Target, a lysozyme inhibitor LprI N-terminal domain-containing protein from Hyphomicrobiales: MKLTLFTLSTIAVLACGDAHAASFDCSKASAPDEFTVCDSRELSQLDVKMATLYETVIKLVGMGVRGDLQDQQRVFLRARSDCGHDRMCIRNLYTARIHALETEVTRISRGGPY

Starting design, a 71-residue minibinder: MKEKLKEKFEKFKKYVEEGKGSRLTKDIYLYYFAYMIKKLKIKELKEELLELLDKINASEASKRYARKILA

Folding the sequences together gives this model.
Amino acid sequence: MKLTLFTLSTIAVLACGDAHAASFDCSKASAPDEFTVCDSRELSQLDVKMATLYETVIKLVGMGVRGDLQDQQRVFLRARSDCGHDRMCIRNLYTARIHALETEVTRISRGGPY
Amino acid sequence: MKEKLKEKFEKFKKYVEEGKGSRLTKDIYLYYFAYMIKKLKIKELKEELLELLDKINASEASKRYARKILA
């Protein structure tokens, strides 16, 4: 029961997983904004929230709205790249993006259990 | 840093001037430029952004944010 006990994966998974990446692999981060997100617990948590909302919403909308949301996501990522190492610049973009996505969720669930 | 922001802002103004761009793209970049112009204290861009708000097709929320942070 030799090698499997020391697969080492448990230690590496904890170090790489939740602390560093929500929507992208932080071990592959290569741009200033990506390092900044990965280095911040707050920004990493906002990134997870934003990515989860985005992936959920695009599954619930029609092709036209889905295309719009995909375009908006590309623009968001470009603006985040333009923030560079500035944590507050990035935080402001995540906050605005999350609010926009939450508005879409509310619109979709209008007849729901609100 | 200031020089690069000015270059990006000129491109953004041209994008707004085209009139056909995505409203949400304009919203995202309003948040970005308002914050960066305030942070870097670039008086000329502050005045230019405030003037741009009168003609940009963006959400009232993003315009209100820009006016508030630049005040």
């Amino acid at each position: 029961m030799k090698l499997t006990l020391f697969t080492l994966s448990t230690i590496a998974v904890l170090a790489c997983g939740d602390a560093h990446a929500a929507s992208f692999d932080c071990s592959k981060a290569s741009a200033p904004d990506e390092f900044t997100v990965c280095d911040s617990r707050e920004l990493s948590q906002l990134d997870v929230k934003m990515a989860t909302l985005y992936e959920t919403v695009i599954k619930l909308v029609g092709m036209g709205v889905r295309g719009d949301l995909q375009d908006q996501q590309r623009v968001f990522l470009r603006a985040r790249s333009d923030c560079g190492h500035d944590r507050m610049c990035i935080r402001n973009l995540y906050t605005a993006r999350i609010h926009a996505l939450e508005t879409e969720v509310t619109r979709i669930s209008r007849g729901g259990p609100y | 840093m200031k020089e690069k922001l000015k270059e990006k802002f000129e491109k953004f103004k041209k994008y707004v001037e085209e009139g056909k761009g995505s409203r949400l793209t304009k919203d995202i970049y309003l948040y970005y430029f308002a914050y960066m112009i305030k942070k870097l204290k670039i008086k000329e861009l502050k005045e230019e952004l405030l003037e741009l708000l009168d003609k940009i097709n963006a959400s009232e929320a993003s315009k209100r944010y820009a006016r508030k942070i630049l005040a």

The site is a largely helical face of the target, with D86 in a loop. Binder helix 2 lies across it, meeting the nonpolar V75, F76, C83, C89 and A96, while binder K8 and K39 pair with the target's acidic D82 and D86. Y65, on binder helix 4, hydrogen-bonds to target N92. Residues numbered 72 and above always belong to the target, and lower numbers to the binder.

All structures and binding effects here are computed, not measured. Each step modifies the baseline, the best design so far.

## Step 1: K8R

K8, on helix 1, lies against target D82 and forms a salt bridge with it. K8R likely disfavors complex formation, and the baseline stays. The variant has no reliable pose, so contacts cannot explain the loss, but keeping the positive charge appears insufficient.

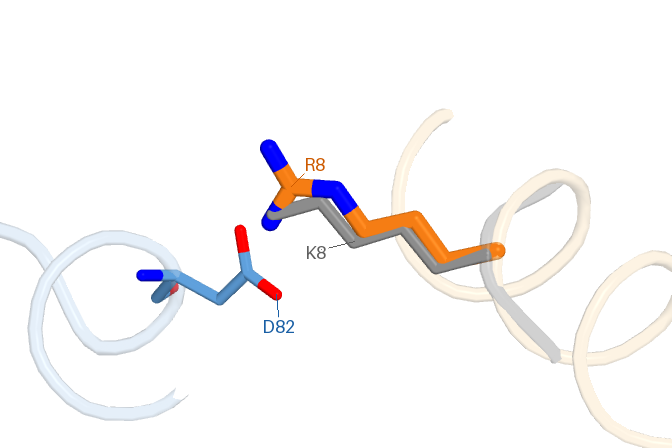
K8R beside target D82, with the variant laid onto the earlier pose, the old side chain gray, the new one orange and target residues blue. Throughout, dashed lines are the polar contacts of just the one model drawn; the text counts only contacts that most of the models share.

## Step 2: Y32F/A61F

Y32, on helix 2, rests against target D82, C83 and C89, while A61, on helix 4, makes no steady contact. The Y32F/A61F variant shows better predicted binding and becomes the baseline.

F32 keeps the tyrosine's partners, and F61 reaches H99. Y31 gains N92, although I28 loses V75. Shedding a hydroxyl beside the cysteines may help, as may the new ring against H99, but their effects cannot be separated.

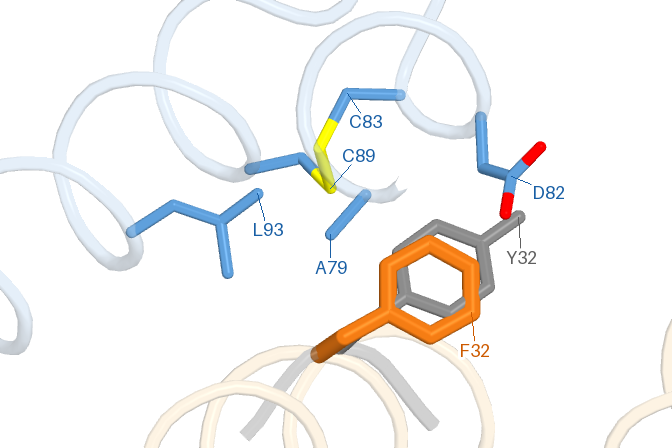
Y32F among target A79, D82, C83, C89 and L93.

## Step 3: K8W

K8 still forms its salt bridge with target D82. K8W is flagged for a large predicted loss of affinity and is dropped. No dependable pose emerges. Tryptophan is bulky and uncharged, so it probably makes a poor partner for the carboxylate.

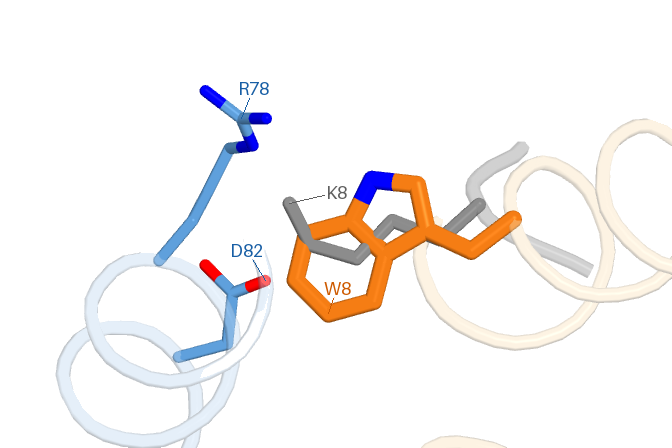
K8W near target R78 and D82.

## Step 4: F32P

F32 sits midway along helix 2, against target D82, C83 and C89. If F32P is applied, binding is expected to fall sharply, so phenylalanine stays. The complex cannot be modelled with confidence. Proline removes the aromatic ring and lacks a backbone NH, and may therefore distort the main binding helix.

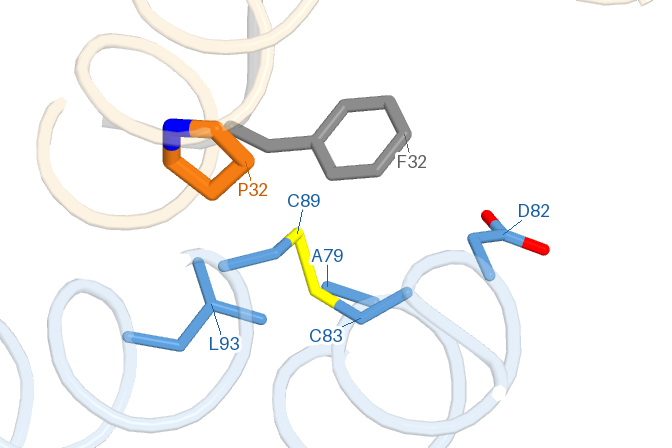
F32P, laid onto the earlier pose, with target D82, C83 and C89.

## Step 5: Y31H

Y31, on helix 2, contacts target N92 and A96. Y31H is predicted to strengthen binding and is carried forward.

H31 keeps A96, and Y65 now lies against N92. A smaller ring that is still polar may suit this boundary between polar and nonpolar surface, leaving Y65 room to settle.

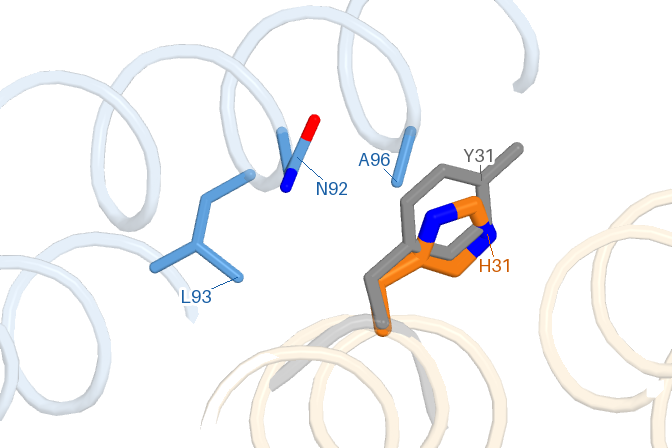
Y31H with target N92, L93 and A96.

## Step 6: F32Y/F61E

F32 covers target D82, C83 and C89, and F61 leans on H99. In predicted binding, the F32Y/F61E variant is impaired, and the baseline stands.

Y32 has the same partners, while E61 touches H99 and hydrogen-bonds to it. I28 trades a contact with R97 for one with V75. The new hydrogen bond may not repay the loss of a ring and the cost of removing water from a carboxylate, though the restored hydroxyl at 32 could also contribute.

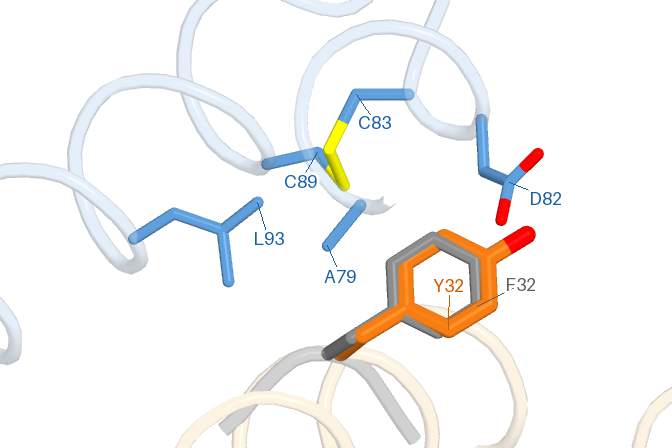
F32Y among target A79, D82, C83, C89 and L93.

## Step 7: Y65L

Y65 both rests on target N92 and hydrogen-bonds to it. Y65L likely disfavors complex formation strongly and is set aside. The model finds no convincing pose. Leucine lacks both the flat ring and the hydroxyl, and this step alone cannot tell which matters.

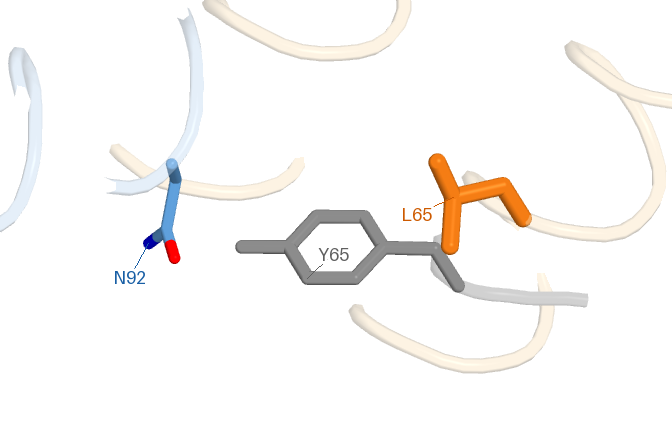
Y65L beside target N92.

## Step 8: L24A

L24, near the start of helix 2, contacts target Q72. The L24A variant shows much better predicted binding and becomes the baseline.

A24 still touches Q72. Elsewhere, I28 regains V75 and H31 forms a hydrogen bond to the backbone of N92, while the I28 contact with R97 and the Y29 contact with A79 disappear. The smaller side chain seems to let the helix reseat, improving the fit farther along it.

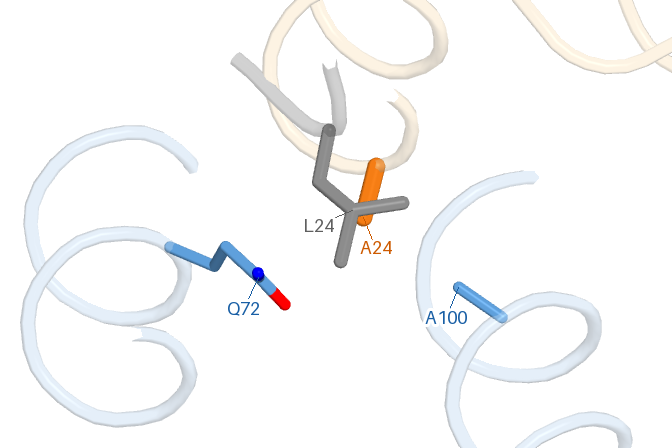
L24A with target Q72 and A100.

## Step 9: E18N/I28A/H31F

E18, on helix 1, has no steady target contact. I28 sits against V75 and F76, and H31 touches T95 and A96 while bonding to the N92 backbone. E18N/I28A/H31F is flagged for a large predicted drop in affinity and is not kept.

N18 remains out of contact, A28 only grazes V75, A79 and L93, and F31 retains just A96. Y29 gains A79 and a hydrogen bond to D82, but the S22 hydrogen bond to Q72 and the F61 contact with T95 are lost. Poorer filling at 28 and the missing polar ring at 31 are both plausible causes.

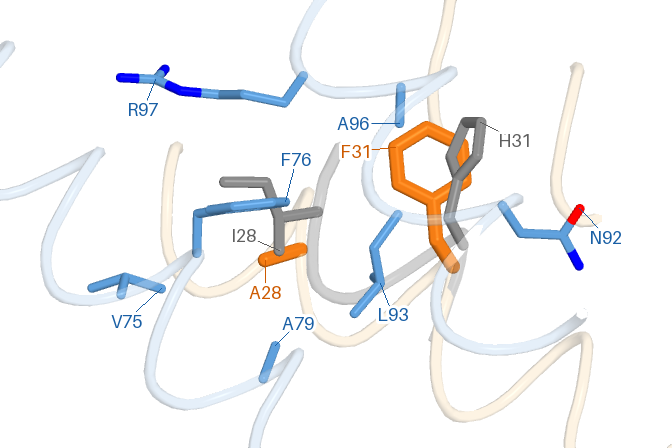
I28A and H31F with target V75, F76, A79, N92, L93 and A96.

## Step 10: F32L/Y65L

F32 lies on target D82, C83 and C89, and Y65 on its hydrogen-bond partner N92. With F32L/Y65L applied, binding is expected to go down steeply, so neither substitution is retained.

The binder adopts a different pose, with L32 against N92 and L93, and L65 against A100 and T103. The rings may help hold the original alignment. Since Y65L was already damaging alone, the share due to F32L is unknown.

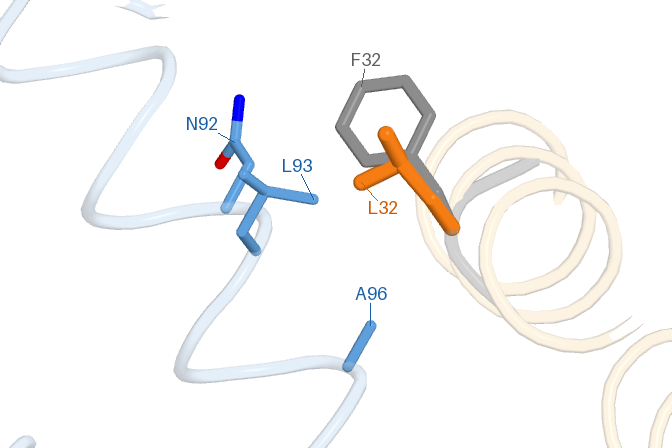
F32L with target N92, L93 and A96, the old binder laid onto the new pose.

## Step 11: D54E

D54, on helix 3, has no steady contact with the target. D54E leaves predicted binding about as it is, and the baseline keeps aspartate. E54 also stays clear of the target, which probably explains why a slightly longer acid matters so little.

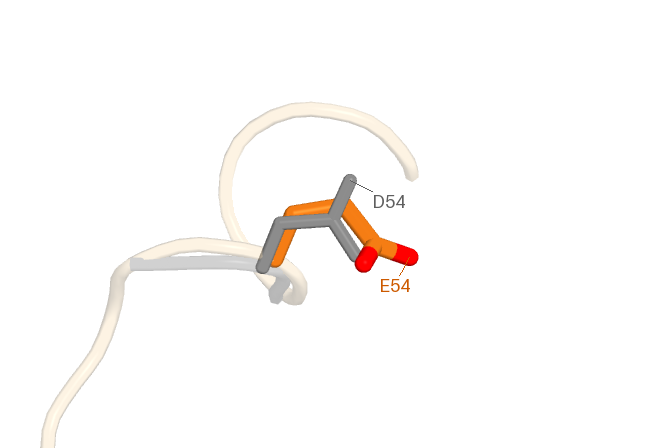
D54E, with no target residue close enough to be drawn.

## Step 12: K39F/Y65F

K39, toward the end of helix 2, forms a salt bridge with target D86, and Y65 packs against and bonds to N92. Predicted binding is severely impaired in the K39F/Y65F variant, which is discarded.

F39 merely brushes D86, while F65 stays against N92 without the hydrogen bond. Each substitution removes a polar interaction, so either could be responsible.

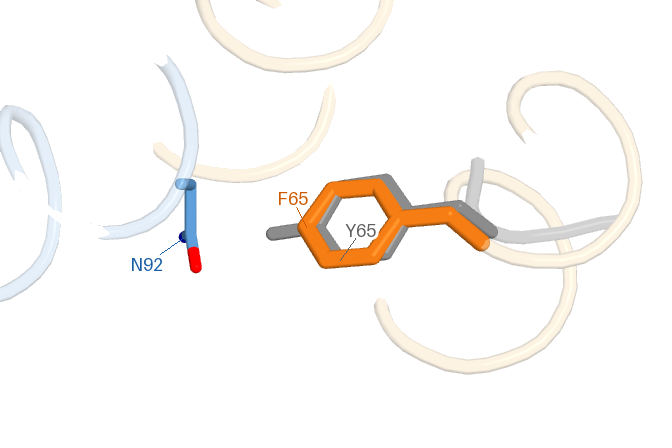
Y65F beside target N92.

## Step 13: M36K/N57D/Y65F

M36, on helix 2, touches target C89, N57 lies in a loop without steady contact, and Y65 again engages N92. M36K/N57D/Y65F likely favors complex formation, and all three substitutions enter the baseline.

K36 lightly touches D82, D86 and C89, D57 makes no steady contact, and F65 rests on N92. Binder K8 is also no longer close to the like-charged R78. Lysine may suit the acidic surroundings, but no single substitution can take the credit.

The hydroxyl at 65 appears dispensable here. That points to K39F as the likelier culprit in step 12, and to the lost ring in step 7.

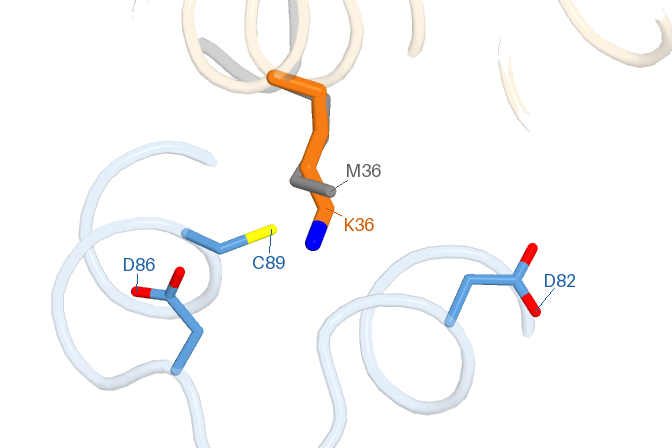
M36K with target D82, D86 and C89.

## Step 14: I69S

I69, on helix 4, only skims target N92. The I69S variant shows essentially unchanged predicted binding and is not adopted. S69 has no steady contact, while F65 picks up T95. So marginal a contact probably contributes little.

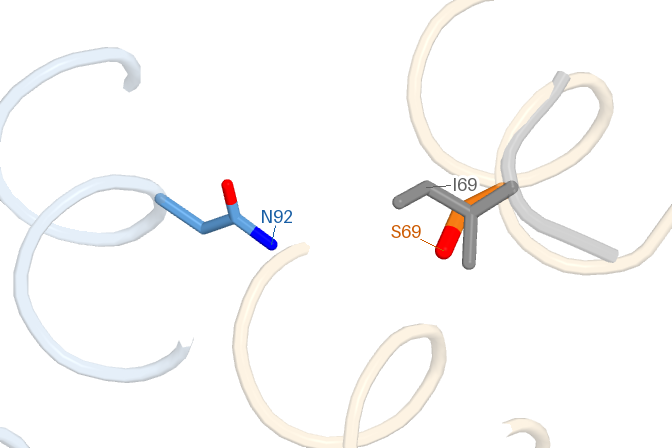
I69S near target N92.

## Step 15: I28Y/F32A

I28 meets target V75 and F76, and F32, a helical turn away, meets D82, C83 and C89. I28Y/F32A is flagged for a major predicted loss of affinity, and the baseline is kept.

No trustworthy pose is found. Tyrosine may crowd position 28 while alanine leaves a gap at 32, so moving the ring along the helix does not appear to preserve the fit.

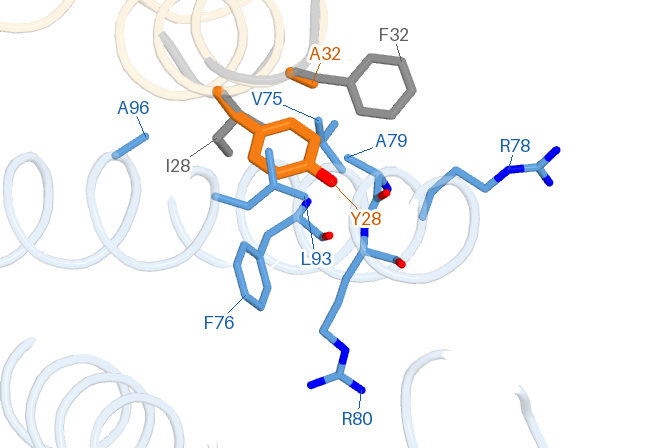
I28Y and F32A, laid onto the earlier pose, with target V75, F76, A79, L93 and A96.

## Step 16: K8R/I28V/F61W

K8 pairs with target D82, I28 contacts V75 and F76, and F61 rests on T95 and H99. If K8R/I28V/F61W is applied, binding is predicted to decline greatly, so the variant is dropped.

R8 forms the salt bridge, and W61 adds A96 to the earlier contacts. However, V28 only grazes V75, F76 and their neighbors, and H31 loses T95. Looser packing at 28 is a plausible cause, but K8R was unfavorable alone and the effect of W61 is not isolated.

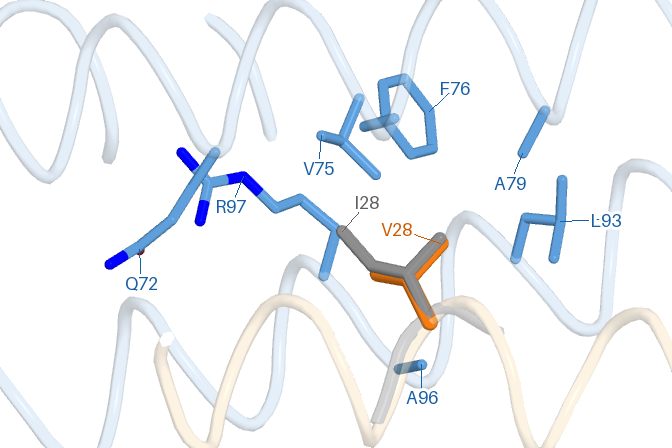
I28V among target V75, F76, A79, L93 and A96.

## Step 17: F61Y

F61 lies against target T95 and H99. F61Y is expected to leave binding much as it is, and phenylalanine stays. Y61 keeps H99 but loses T95, which instead hydrogen-bonds to H31. These changes may offset each other, with either ring serving against H99.

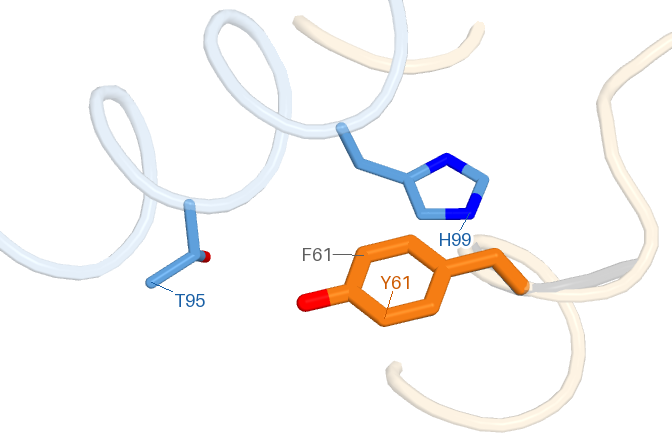
F61Y with target T95 and H99.

## Step 18: H31L

H31 contacts target N92, T95 and A96 and hydrogen-bonds to the N92 backbone. In modelled binding, the H31L variant is greatly impaired, and histidine is retained.

L31 keeps only A96, although F65 gains T95. Leucine's side chain cannot hydrogen-bond, which supports the inference that this position needs a compact polar ring.

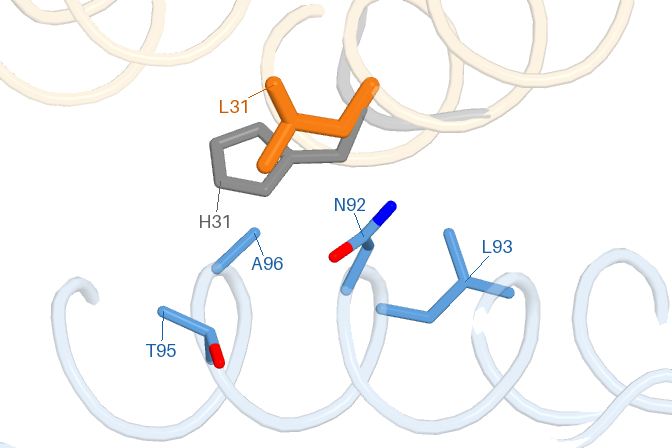
H31L with target N92, L93, T95 and A96.

## What the target wants

The best design comes from step 13 and carries L24A/Y31H/Y32F/M36K/N57D/A61F/Y65F. It has a confidently modelled interface and far better predicted binding than the start.

Final design: MKEKLKEKFEKFKKYVEEGKGSRATKDIYLHFFAYKIKKLKIKELKEELLELLDKIDASEFSKRFARKILA

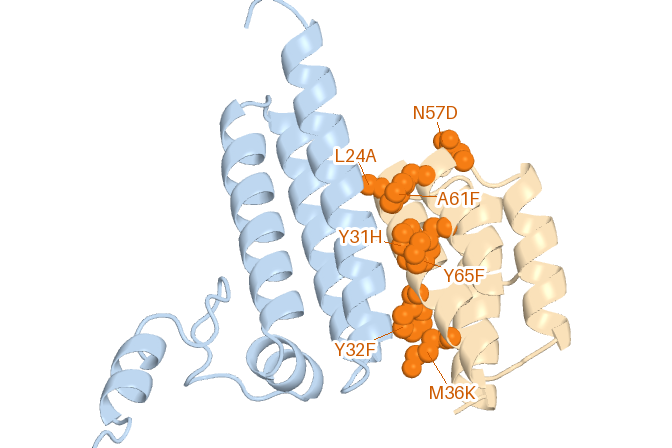
The final complex, with the target pale blue, the binder pale orange and side chains that differ from the start as orange spheres.

The predictions favor a binder whose helix 2 carries most of the interface. They prefer a small residue at 24 beside target Q72, isoleucine at 28 against V75 and F76, histidine at 31 reaching the N92 backbone, and phenylalanine at 32 over C83 and C89. S22, T25, Y29 and Y35 add contacts but were never varied.

Around this core, the predictions favor lysines at 8 and 39 to pair with target D82 and D86. Helix 4 does best with aromatic rings, at 61 against H99 and at 65 against N92, and neither seems to need a hydroxyl. Positions 54 and 69 tolerate the substitutions tried.

The substitutions to avoid, by these predictions, are proline at 32, leucine at 31 or 65, and arginine or tryptophan at 8. Resizing I28, removing the ring at 32 and losing the charge at 39 also look unfavorable, though that evidence comes mainly from combined substitutions.